# Antibody Fv substitutions against a Fis family transcriptional regulator

The target was a Fis family transcriptional regulator from Alteromonadales, possibly a single domain of the full protein. The site comprised one face of a helix and two nearby stretches where loop meets helix.

Target sequence: MTKTQKQRDKQIRAALTKACESIKDSVAGFSYLTHTVDLNNEANTLKVNCYFEDTIVLNNADSEIEHLKSIILSQLASIKLPIKPSHIVFFAN

Starting antibody Fv: VH: QVQLQESGPGLVKPSETLSLTCTVSGFTRGYLVDHWVRQAPGKGLEWLGVIYGTTVAYYNTPFTSRLTISVDTSKNQFSLKLSSVTAADTAVYYCAREVDDALLHWGQGTLVTVSS VL: EIVLTQSPDFQSVTPKEKVTITCRASQSVITSLHWYQQKPDQSPKLLIKHASTLESGIPSRFSGSGSGTDFTLTINSLEAEDAATYYCQQSYGVLLTFGQGTKLEIK

Computed backbone of the complex, before any changes:
């Protein structure tokens, strides 16, 4: 990674860490998140993988999912990283 | 079934603010993604902007300084404000709701004329 | 900005003919390209999403193909009711763009 890419990578991780902290405080049944990104095409390749405790919790989490998406999108917007909501994907452990 | 309806003044004076509201009826499951699109008489479709949920909006580059999209969830409405209008802003304005990454639901459109 | 260029701008066509409309993107949109039909004095109507997926309720004479930068809308036996303007639209990023439109007339 270049120096500029390393700095951007840190910004993305910091934004998603803040999002994760906020989600843990407000979204019941959330466990953790991970991400993947190509730093040469951030906005179109960033995927955020969100994990819930189990399938039952996830299947009943429609309003929580909306709130979770808003938190992630707002944090990424704050670092000028516009992504489509469909790049936020959900799993159960 | 989802229905969208634009409302607002059909005539706006130059330099003033164009203000439109889209009222949505019917249920859409999932995260709401709502758009404004316009079409000048005899011209093609021009995308204006999007709002994700209630707070995250992105605007087409020429409009970033003049355009605001907002949501009133209590009324199932989202709105457009376009400031400092000129005759070039005369168009039919459409609201649209995105489903599966495409603009599936459209309002009927409302003509806004900018004239002295 | 991702520019979408349609061809042709105009086409006068006879019923039952096969019609092909093309859309070229200035950069790859993968398959994030959609087609709309707009009849006079009506709102746009979604025909095809994701380059090739026919939207529910759209007649099977409509089809789409392509990926990357080159996309095609095909009408495999034109009917009189298909007289309209057709638009491609990309959704690869958050900033959407439309093609300039292709007007089909019946002759």
């Amino acid at each position: 990674m270049t120096k500029t890419q390393k700095q951007r990578d840190k910004q993305i991780r910091a934004a998603l860490t803040k999002a994760c902290e906020s989600i843990k405080d407000s979204v019941a049944g959330f466990s953790y998140l991970t991400h993947t990104v190509d730093l040469n095409n951030e906005a179109n390749t960033l995927k955020v993988n969100c994990y819930f405790e189990d399938t039952i919790v996830l299947n009943n989490a429609d309003s929580e999912i909306e709130h979770l998406k808003s938190i992630i999108l707002s944090q990424l917007a704050s670092i000028k990283l516009p992504i489509k909501p469909s790049h936020i994907v959900f799993f159960a452990n | 079934q989802v229905q969208l309806q634009e409302s607002g003044p059909g005539l706006v004076k130059p330099s003033e603010t164009l203000s439109l509201t889209c009222t949505v009826s019917g249920f859409t499951r999932g995260y709401l993604v709502d758009h404004w699109v316009r079409q000048a008489p005899g011209k093609g479709l021009e995308w204006l902007g999007v709002i994700y949920g209630t707070t995250v909006a992105y605007y087409n580059t020429p409009f970033t300084s003049r355009l605001t999209i907002s949501v009133d969830t209590s009324k199932n409405q989202f709105s457009l404000k376009l400031s400092s209008v000129t005759a070039a802003d005369t168009a039919v304005y459409y609201c649209a709701r995105e489903v599966d990454d495409a603009l599936l639901h459209w309002g009927q459109g409302t003509l806004v004329t900018v004239s002295s | 900005e991702i520019v979408l260029t349609q061809s042709p701008d105009f086409q006068s066509v006879t019923p039952k003919e096969k019609v092909t409309i093309t859309c070229r993107a200035s950069q790859s949109v993968i398959t994030s390209l959609h087609w709309y039909q707009q009849k006079p004095d009506q709102s746009p109507k979604l025909l095809i999403k994701h380059a090739s997926t026919l939207e529910s309720g759209i007649p099977s004479r409509f089809s789409g193909s392509g990926s990357g930068t080159d996309f095609t809308l095909t009408i495999n036996s034109l009917e009189a009711e298909d007289a309209a303007t057709y638009y491609c639209q990309q959704s690869y990023g958050v900033l959407l763009t439309f093609g300039q439109g292709t007007k089909l007339e019946i002759k």

Every structure and outcome here reflects a computational prediction of the interface rather than a laboratory measurement. Numbering runs sequentially along each chain; H: and L: mark the antibody's heavy and light chains, and unprefixed residues belong to the target.

At the start, CDR-H1 lay along the helix from Asp62 to Leu73, CDR-H2 covered Leu73, Pro82 and Pro85, and CDR-H3 reached Lys84. CDR-L3 met Asn41, Asn44 and the loop from Pro82 to Lys84. Each design was compared with its parent, the best design up to that point.

## 1. L:serine 91 to leucine

L:Ser91, in CDR-L3, made a backbone hydrogen bond to Lys84. The predicted effect of leucine on affinity was severely detrimental, and the parent was kept. The variant could not be placed reliably on the target. A backbone bond needs no particular side chain, but leucine's bulk may have pushed the loop out of position.

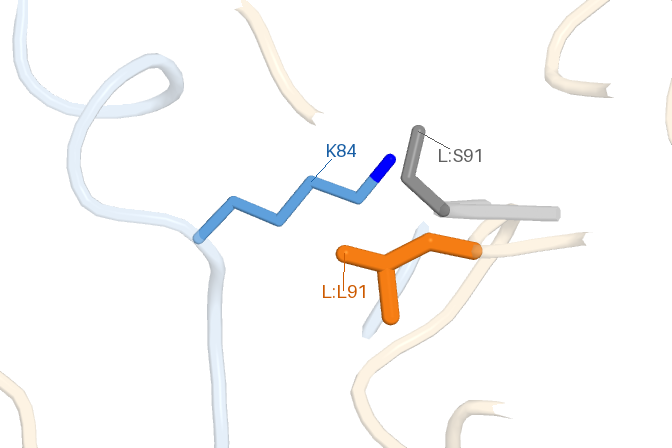
L:serine 91 to leucine, with the old side chain in gray, the new one in orange and target Lys84 in blue. In every panel, a dashed line is a polar contact in that particular model; the discussion ignores those that don't recur across predictions.

## 2. H:tyrosine 31 to glycine and L:serine 91 to asparagine

H:Tyr31, in CDR-H1, lay against Glu66, Lys69, Leu73 and Pro85 and hydrogen-bonded to Ser70, while L:Ser91 bonded to Lys84. According to the prediction, the pair made the antibody far worse at holding the target, and both were dropped. No convincing complex emerged. Losing the broad aromatic surface was a plausible cause, although its effect could not be separated from the asparagine's.

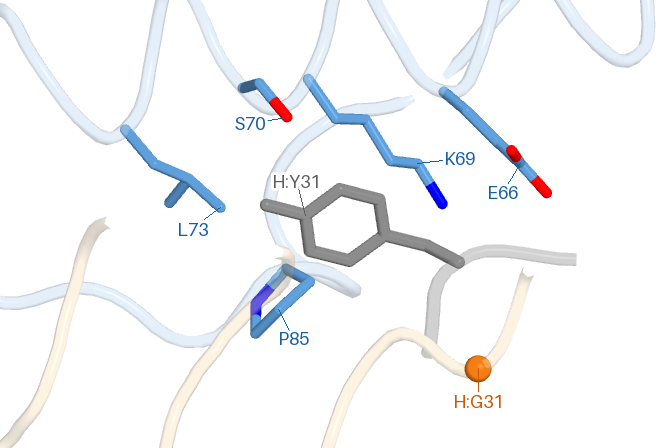
H:tyrosine 31 to glycine, overlaid on the parent's pose beside Glu66, Lys69, Ser70, Leu73 and Pro85.

## 3. L:valine 94 to threonine

L:Val94, in CDR-L3, nestled against Pro82, Ile83 and Lys84. The threonine variant's predicted affinity was far lower than that of the parent, which stayed. Its binding geometry was uncertain. Threonine has nearly valine's shape but trades a methyl for a hydroxyl, suggesting that this spot needed a nonpolar surface.

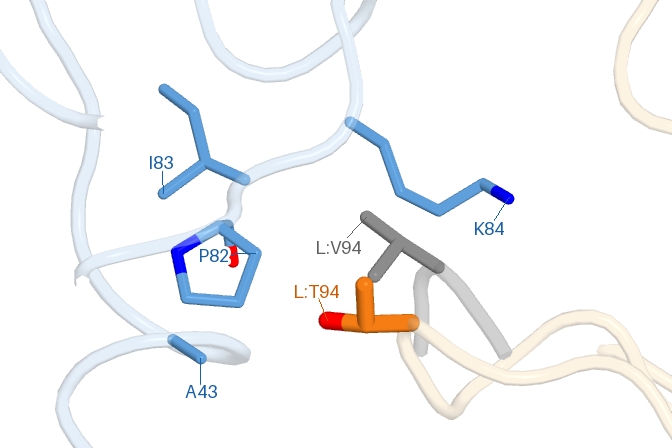
L:valine 94 to threonine, superposed on the parent's pose near Ala43, Pro82, Ile83 and Lys84.

## 4. H:valine 56 to leucine

H:Val56, in CDR-H2, made a hydrophobic contact with Leu73. Against the leucine variant, the parent was expected to remain much the better binder. The prediction settled on no clear arrangement. Since both residues are hydrophobic, the problem was probably shape: leucine is longer and branches farther from the backbone.

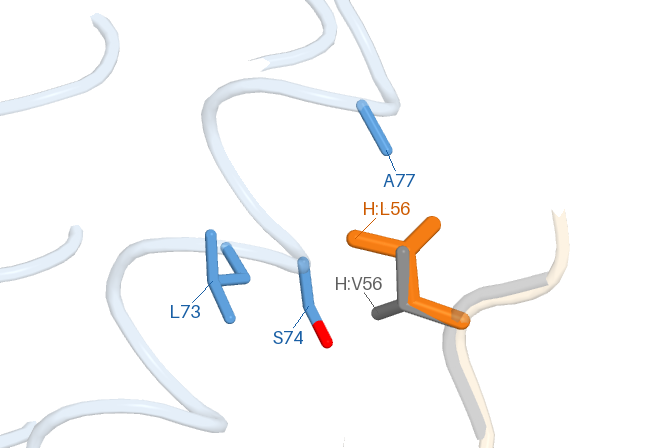
H:valine 56 to leucine, overlaid on the parent's pose with Leu73, Ser74 and Ala77.

## 5. H:leucine 32 to lysine

H:Leu32, in CDR-H1, had no persistent contact with the target. The computed effect of lysine on affinity was beneficial, and this design became the parent. H:Lys32 only grazed Glu66. A positive charge near that acidic side chain may have helped, but so slight a contact did not fully explain the gain.

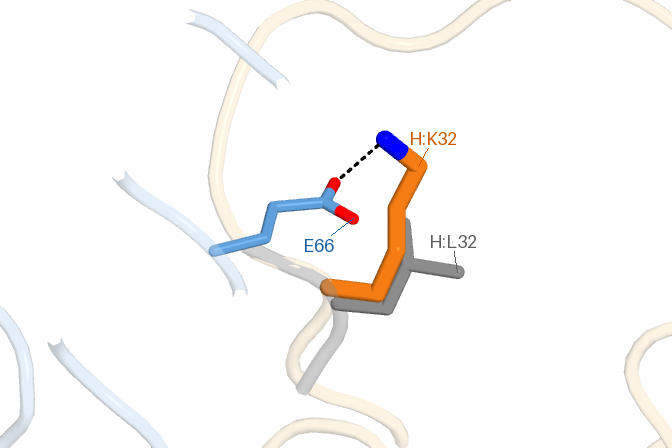
H:leucine 32 to lysine, shown with Glu66.

## 6. L:glycine 93 to alanine

L:Gly93, in CDR-L3, formed a backbone hydrogen bond to Lys84. Alanine was predicted to make the antibody better at holding the target, and it was carried forward alongside H:Lys32. L:Ala93 merely brushed Asn44 and Lys84, so the contacts offered no explanation. Alanine restricts the backbone more than glycine does and perhaps steadied the loop.

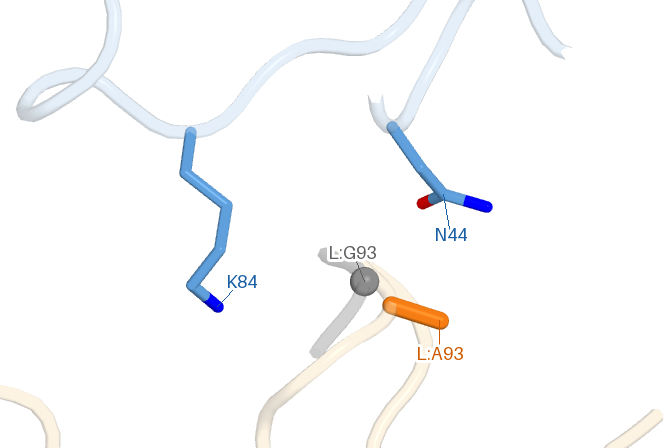
L:glycine 93 to alanine, shown with Asn44 and Lys84.

## 7. L:valine 94 to methionine

L:Val94 still rested against Pro82, Ile83 and Lys84. With methionine, modelled affinity fell far below the parent's, and valine was retained. There was no trustworthy pose to inspect. Taken with the threonine result, this suggested that the position needed a side chain both compact and nonpolar.

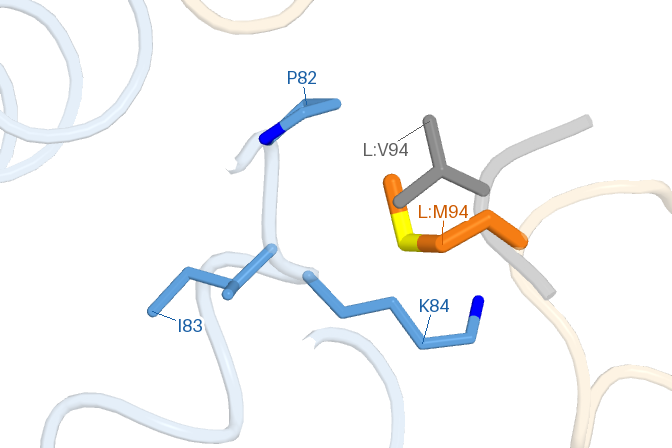
L:valine 94 to methionine, beside Pro82, Ile83 and Lys84.

## 8. H:tyrosine 58 to lysine

H:Tyr58, in CDR-H2, leaned on Pro82. Set against the lysine variant, the parent was predicted to be by far the stronger binder and was kept. The variant's placement was unresolved. A flexible, charged side chain was probably a poor cover for the nonpolar proline ring.

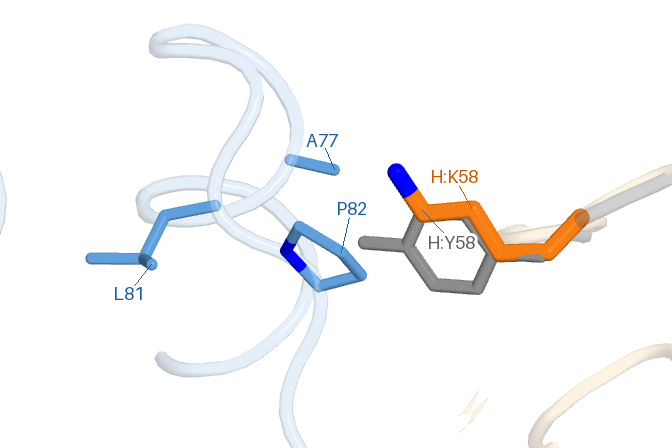
H:tyrosine 58 to lysine, superposed on the parent's pose near Ala77, Leu81 and Pro82.

## 9. H:aspartate 101 to glutamate

H:Asp101, in CDR-H3, formed a salt bridge with Lys84. Essentially no effect on affinity was expected from glutamate, so aspartate stayed. H:Glu101 hydrogen-bonded to Ser86 instead. One polar contact apparently stood in for another, implying that the salt bridge was dispensable.

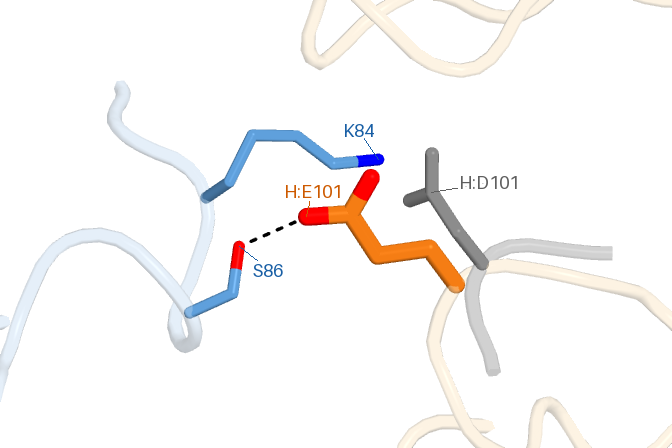
H:aspartate 101 to glutamate, shown with Lys84 and Ser86.

## 10. H:tyrosine 58 to valine and L:serine 91 to glycine

H:Tyr58 contacted Pro82, and L:Ser91 made its backbone bond to Lys84. According to the prediction, the two substitutions together improved the antibody's hold, and this design became the parent.

H:Val58 and L:Gly91 preserved those contacts while the surroundings shifted. H:Tyr31 settled against Ser70 and regained a hydrogen bond to it that had lapsed since the start, and H:Val33 met Pro85. Meanwhile H:Tyr52 lost Leu73, H:Val56 lost a contact with Ser74, and the salt bridge from H:Asp101 to Lys84 disappeared. The smaller residues may have let the antibody seat itself differently, but neither could be credited alone.

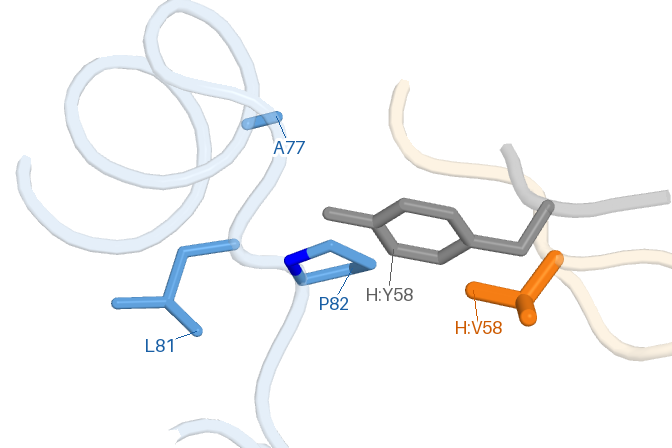
H:tyrosine 58 to valine, beside Ala77, Leu81 and Pro82.

## 11. H:aspartate 101 to leucine

In the new parent, H:Asp101 hydrogen-bonded to Ser86. The leucine variant's computed affinity was much lower, and it was discarded. No dependable binding mode was found. Given that glutamate had been tolerated, the likely cost was replacing a polar group with a side chain unable to form hydrogen bonds.

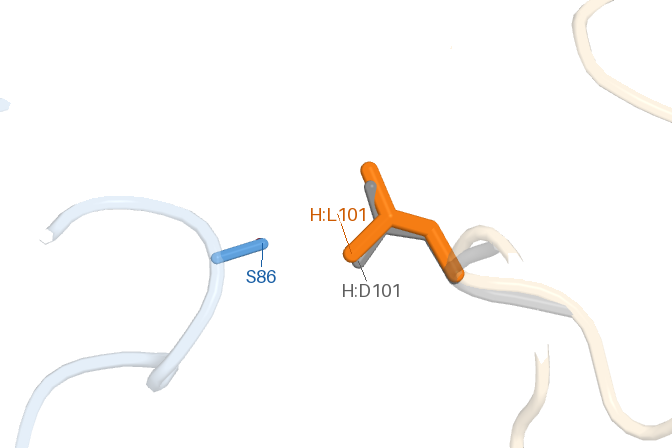
H:aspartate 101 to leucine, overlaid on the parent's pose with Ser86.

## 12. H:arginine 29 to tyrosine and H:tyrosine 31 to glycine

H:Arg29, in CDR-H1, formed a salt bridge with Asp62, and H:Tyr31 spanned Glu66, Lys69, Ser70, Leu73 and Pro85. The parent was predicted to bind far better than this variant and remained in place. The modelled complex was too uncertain to interpret. Removing both the charge pair and the ring presumably loosened CDR-H1 from the helix, though each substitution's share was unknown.

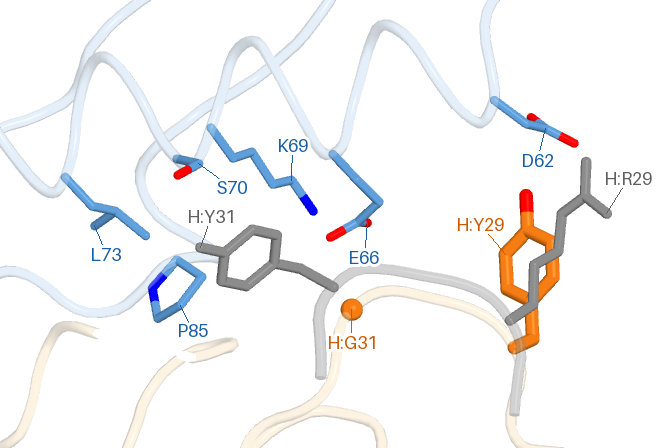
H:arginine 29 to tyrosine and H:tyrosine 31 to glycine, with Asp62, Glu66, Lys69, Ser70, Leu73 and Pro85.

## 13. H:tyrosine 52 to alanine and L:valine 94 to leucine

H:Tyr52, in CDR-H2, covered Ile83, Lys84 and Pro85. L:Val94 now sat against Ala43 and Ile83, with a backbone hydrogen bond to Asn44. The pair's predicted effect on affinity was strongly detrimental, and neither substitution was kept. The antibody had no well-defined position on the target. Alanine may have left a gap over Ile83, leucine may have crowded it, or both.

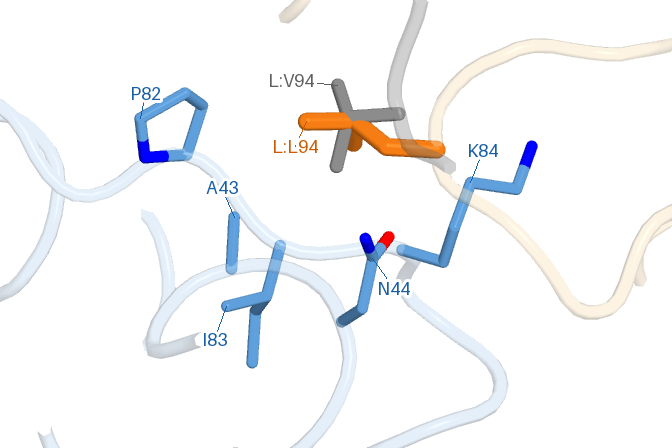
L:valine 94 to leucine, shown with Ala43, Asn44, Pro82, Ile83 and Lys84.

## 14. L:tyrosine 92 to leucine

L:Tyr92, in CDR-L3, hydrogen-bonded to Asn41 and lay against Asn44. In the prediction, leucine left the antibody far worse at holding the target, so tyrosine stayed. L:Leu92 made only glancing contact with Asn44 and Lys84, and the bond to Asn41 was gone. The two asparagines were probably better served by tyrosine's reach, flat ring and hydroxyl.

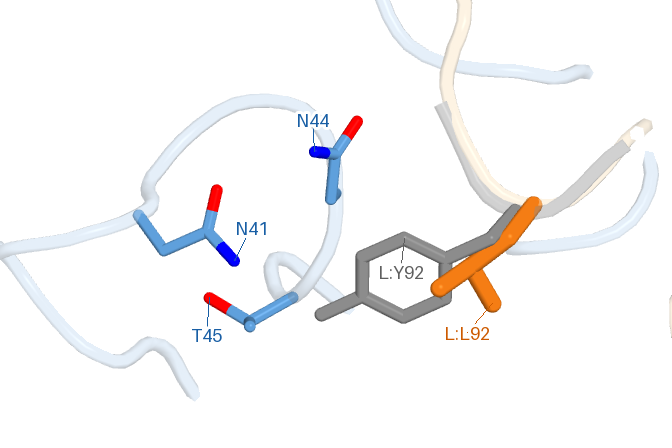
L:tyrosine 92 to leucine, beside Asn41, Asn44 and Thr45.

## 15. H:tyrosine 31 to methionine and L:valine 94 to aspartate

H:Tyr31 covered Pro85 and the helix around Ser70, while L:Val94 engaged Ala43, Asn44 and Ile83. The variant's expected affinity was far below that of the parent, which was retained. Its contacts could not be assigned reliably. A carboxylate beside Ala43 and Ile83 would probably be costly to bury, but losing the tyrosine could also have contributed.

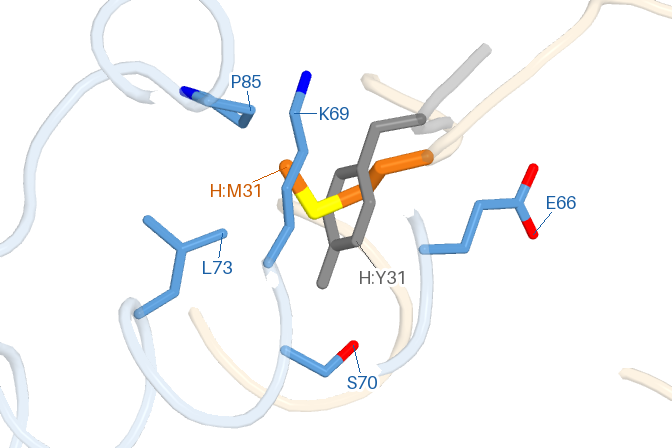
H:tyrosine 31 to methionine, superposed on the parent's pose with Glu66, Lys69, Ser70, Leu73 and Pro85.

## 16. H:tyrosine 31 to valine

This substitution changed only H:Tyr31, which touched Glu66, Lys69, Ser70, Leu73 and Pro85. The parent was predicted to remain the better binder. H:Val31 still reached Glu66, Lys69 and Pro85 but lost Leu73 and Ser70, including the hydrogen bond. Valine seemingly supplied part of the packing but was too short to span the whole patch.

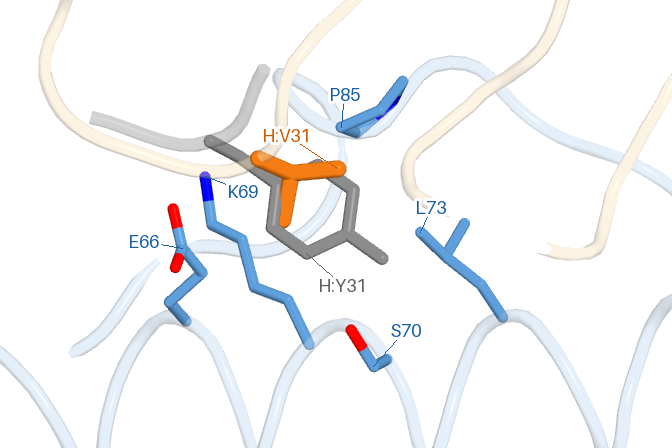
H:tyrosine 31 to valine, beside Glu66, Lys69, Ser70, Leu73 and Pro85.

## 17. H:threonine 55 to phenylalanine and H:aspartate 101 to glutamine

H:Thr55, in CDR-H2, just skimmed Ser74, and H:Asp101 hydrogen-bonded to Ser86. No appreciable effect on affinity was predicted, and the parent was kept. H:Phe55 rested against Ser74, while H:Gln101 contacted Ser86 without the hydrogen bond. Both substitutions may have been neutral, or added packing may have offset the lost bond.

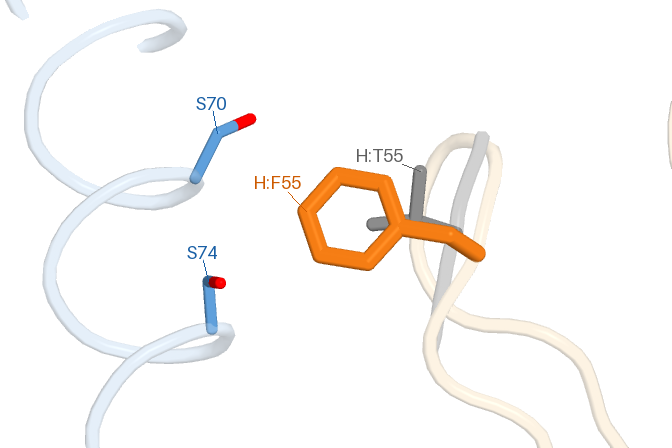
H:threonine 55 to phenylalanine, shown with Ser70 and Ser74.

## The best design and what the target wanted

Design 10 was best overall, with predicted binding far better than the start's. It carried H:leucine 32 to lysine, H:tyrosine 58 to valine, L:serine 91 to glycine and L:glycine 93 to alanine.

Final sequence: VH: QVQLQESGPGLVKPSETLSLTCTVSGFTRGYKVDHWVRQAPGKGLEWLGVIYGTTVAVYNTPFTSRLTISVDTSKNQFSLKLSSVTAADTAVYYCAREVDDALLHWGQGTLVTVSS VL: EIVLTQSPDFQSVTPKEKVTITCRASQSVITSLHWYQQKPDQSPKLLIKHASTLESGIPSRFSGSGSGTDFTLTINSLEAEDAATYYCQQGYAVLLTFGQGTKLEIK

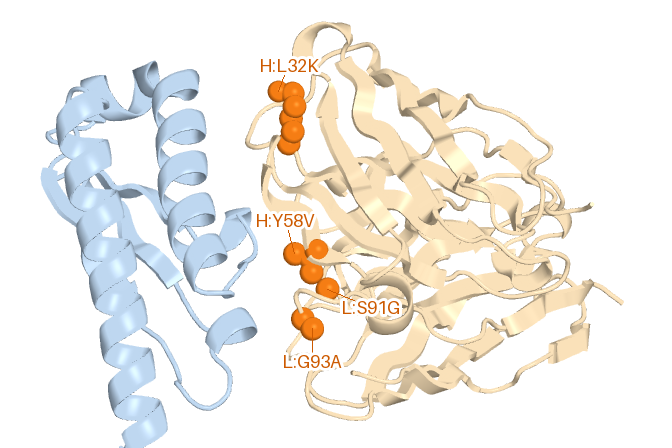
The final complex, with the target in pale blue, the antibody in pale orange and side chains that differ from the start as orange spheres.

Along the helix, the confidently modelled final interface relied on CDR-H1. The predictions favored H:Tyr31, which combined broad packing with a hydrogen bond to Ser70, and a lysine at H:32 near Glu66. H:Arg29 paired with Asp62, although it was never changed alone.

On the nonpolar patches, they favored compact hydrophobic residues: H:Val56 against Leu73 and Ala77, and L:Val94 against Ala43 and Ile83. H:Val58 on Pro82 was favored jointly with L:Gly91, whose backbone bonded to Lys84. H:Tyr52 covered Ile83 to Pro85, with H:Val33 also touching Pro85, but neither contribution was isolated. Elsewhere the predictions preferred L:Tyr92 for Asn41 and Asn44, alanine over glycine at L:93, and a polar residue at H:101 near Ser86.

The choices they argued against were longer side chains at H:56 or L:94, polarity at L:94, lysine at H:58, leucine at L:91 or H:101, and removal of the tyrosines at H:31 and L:92.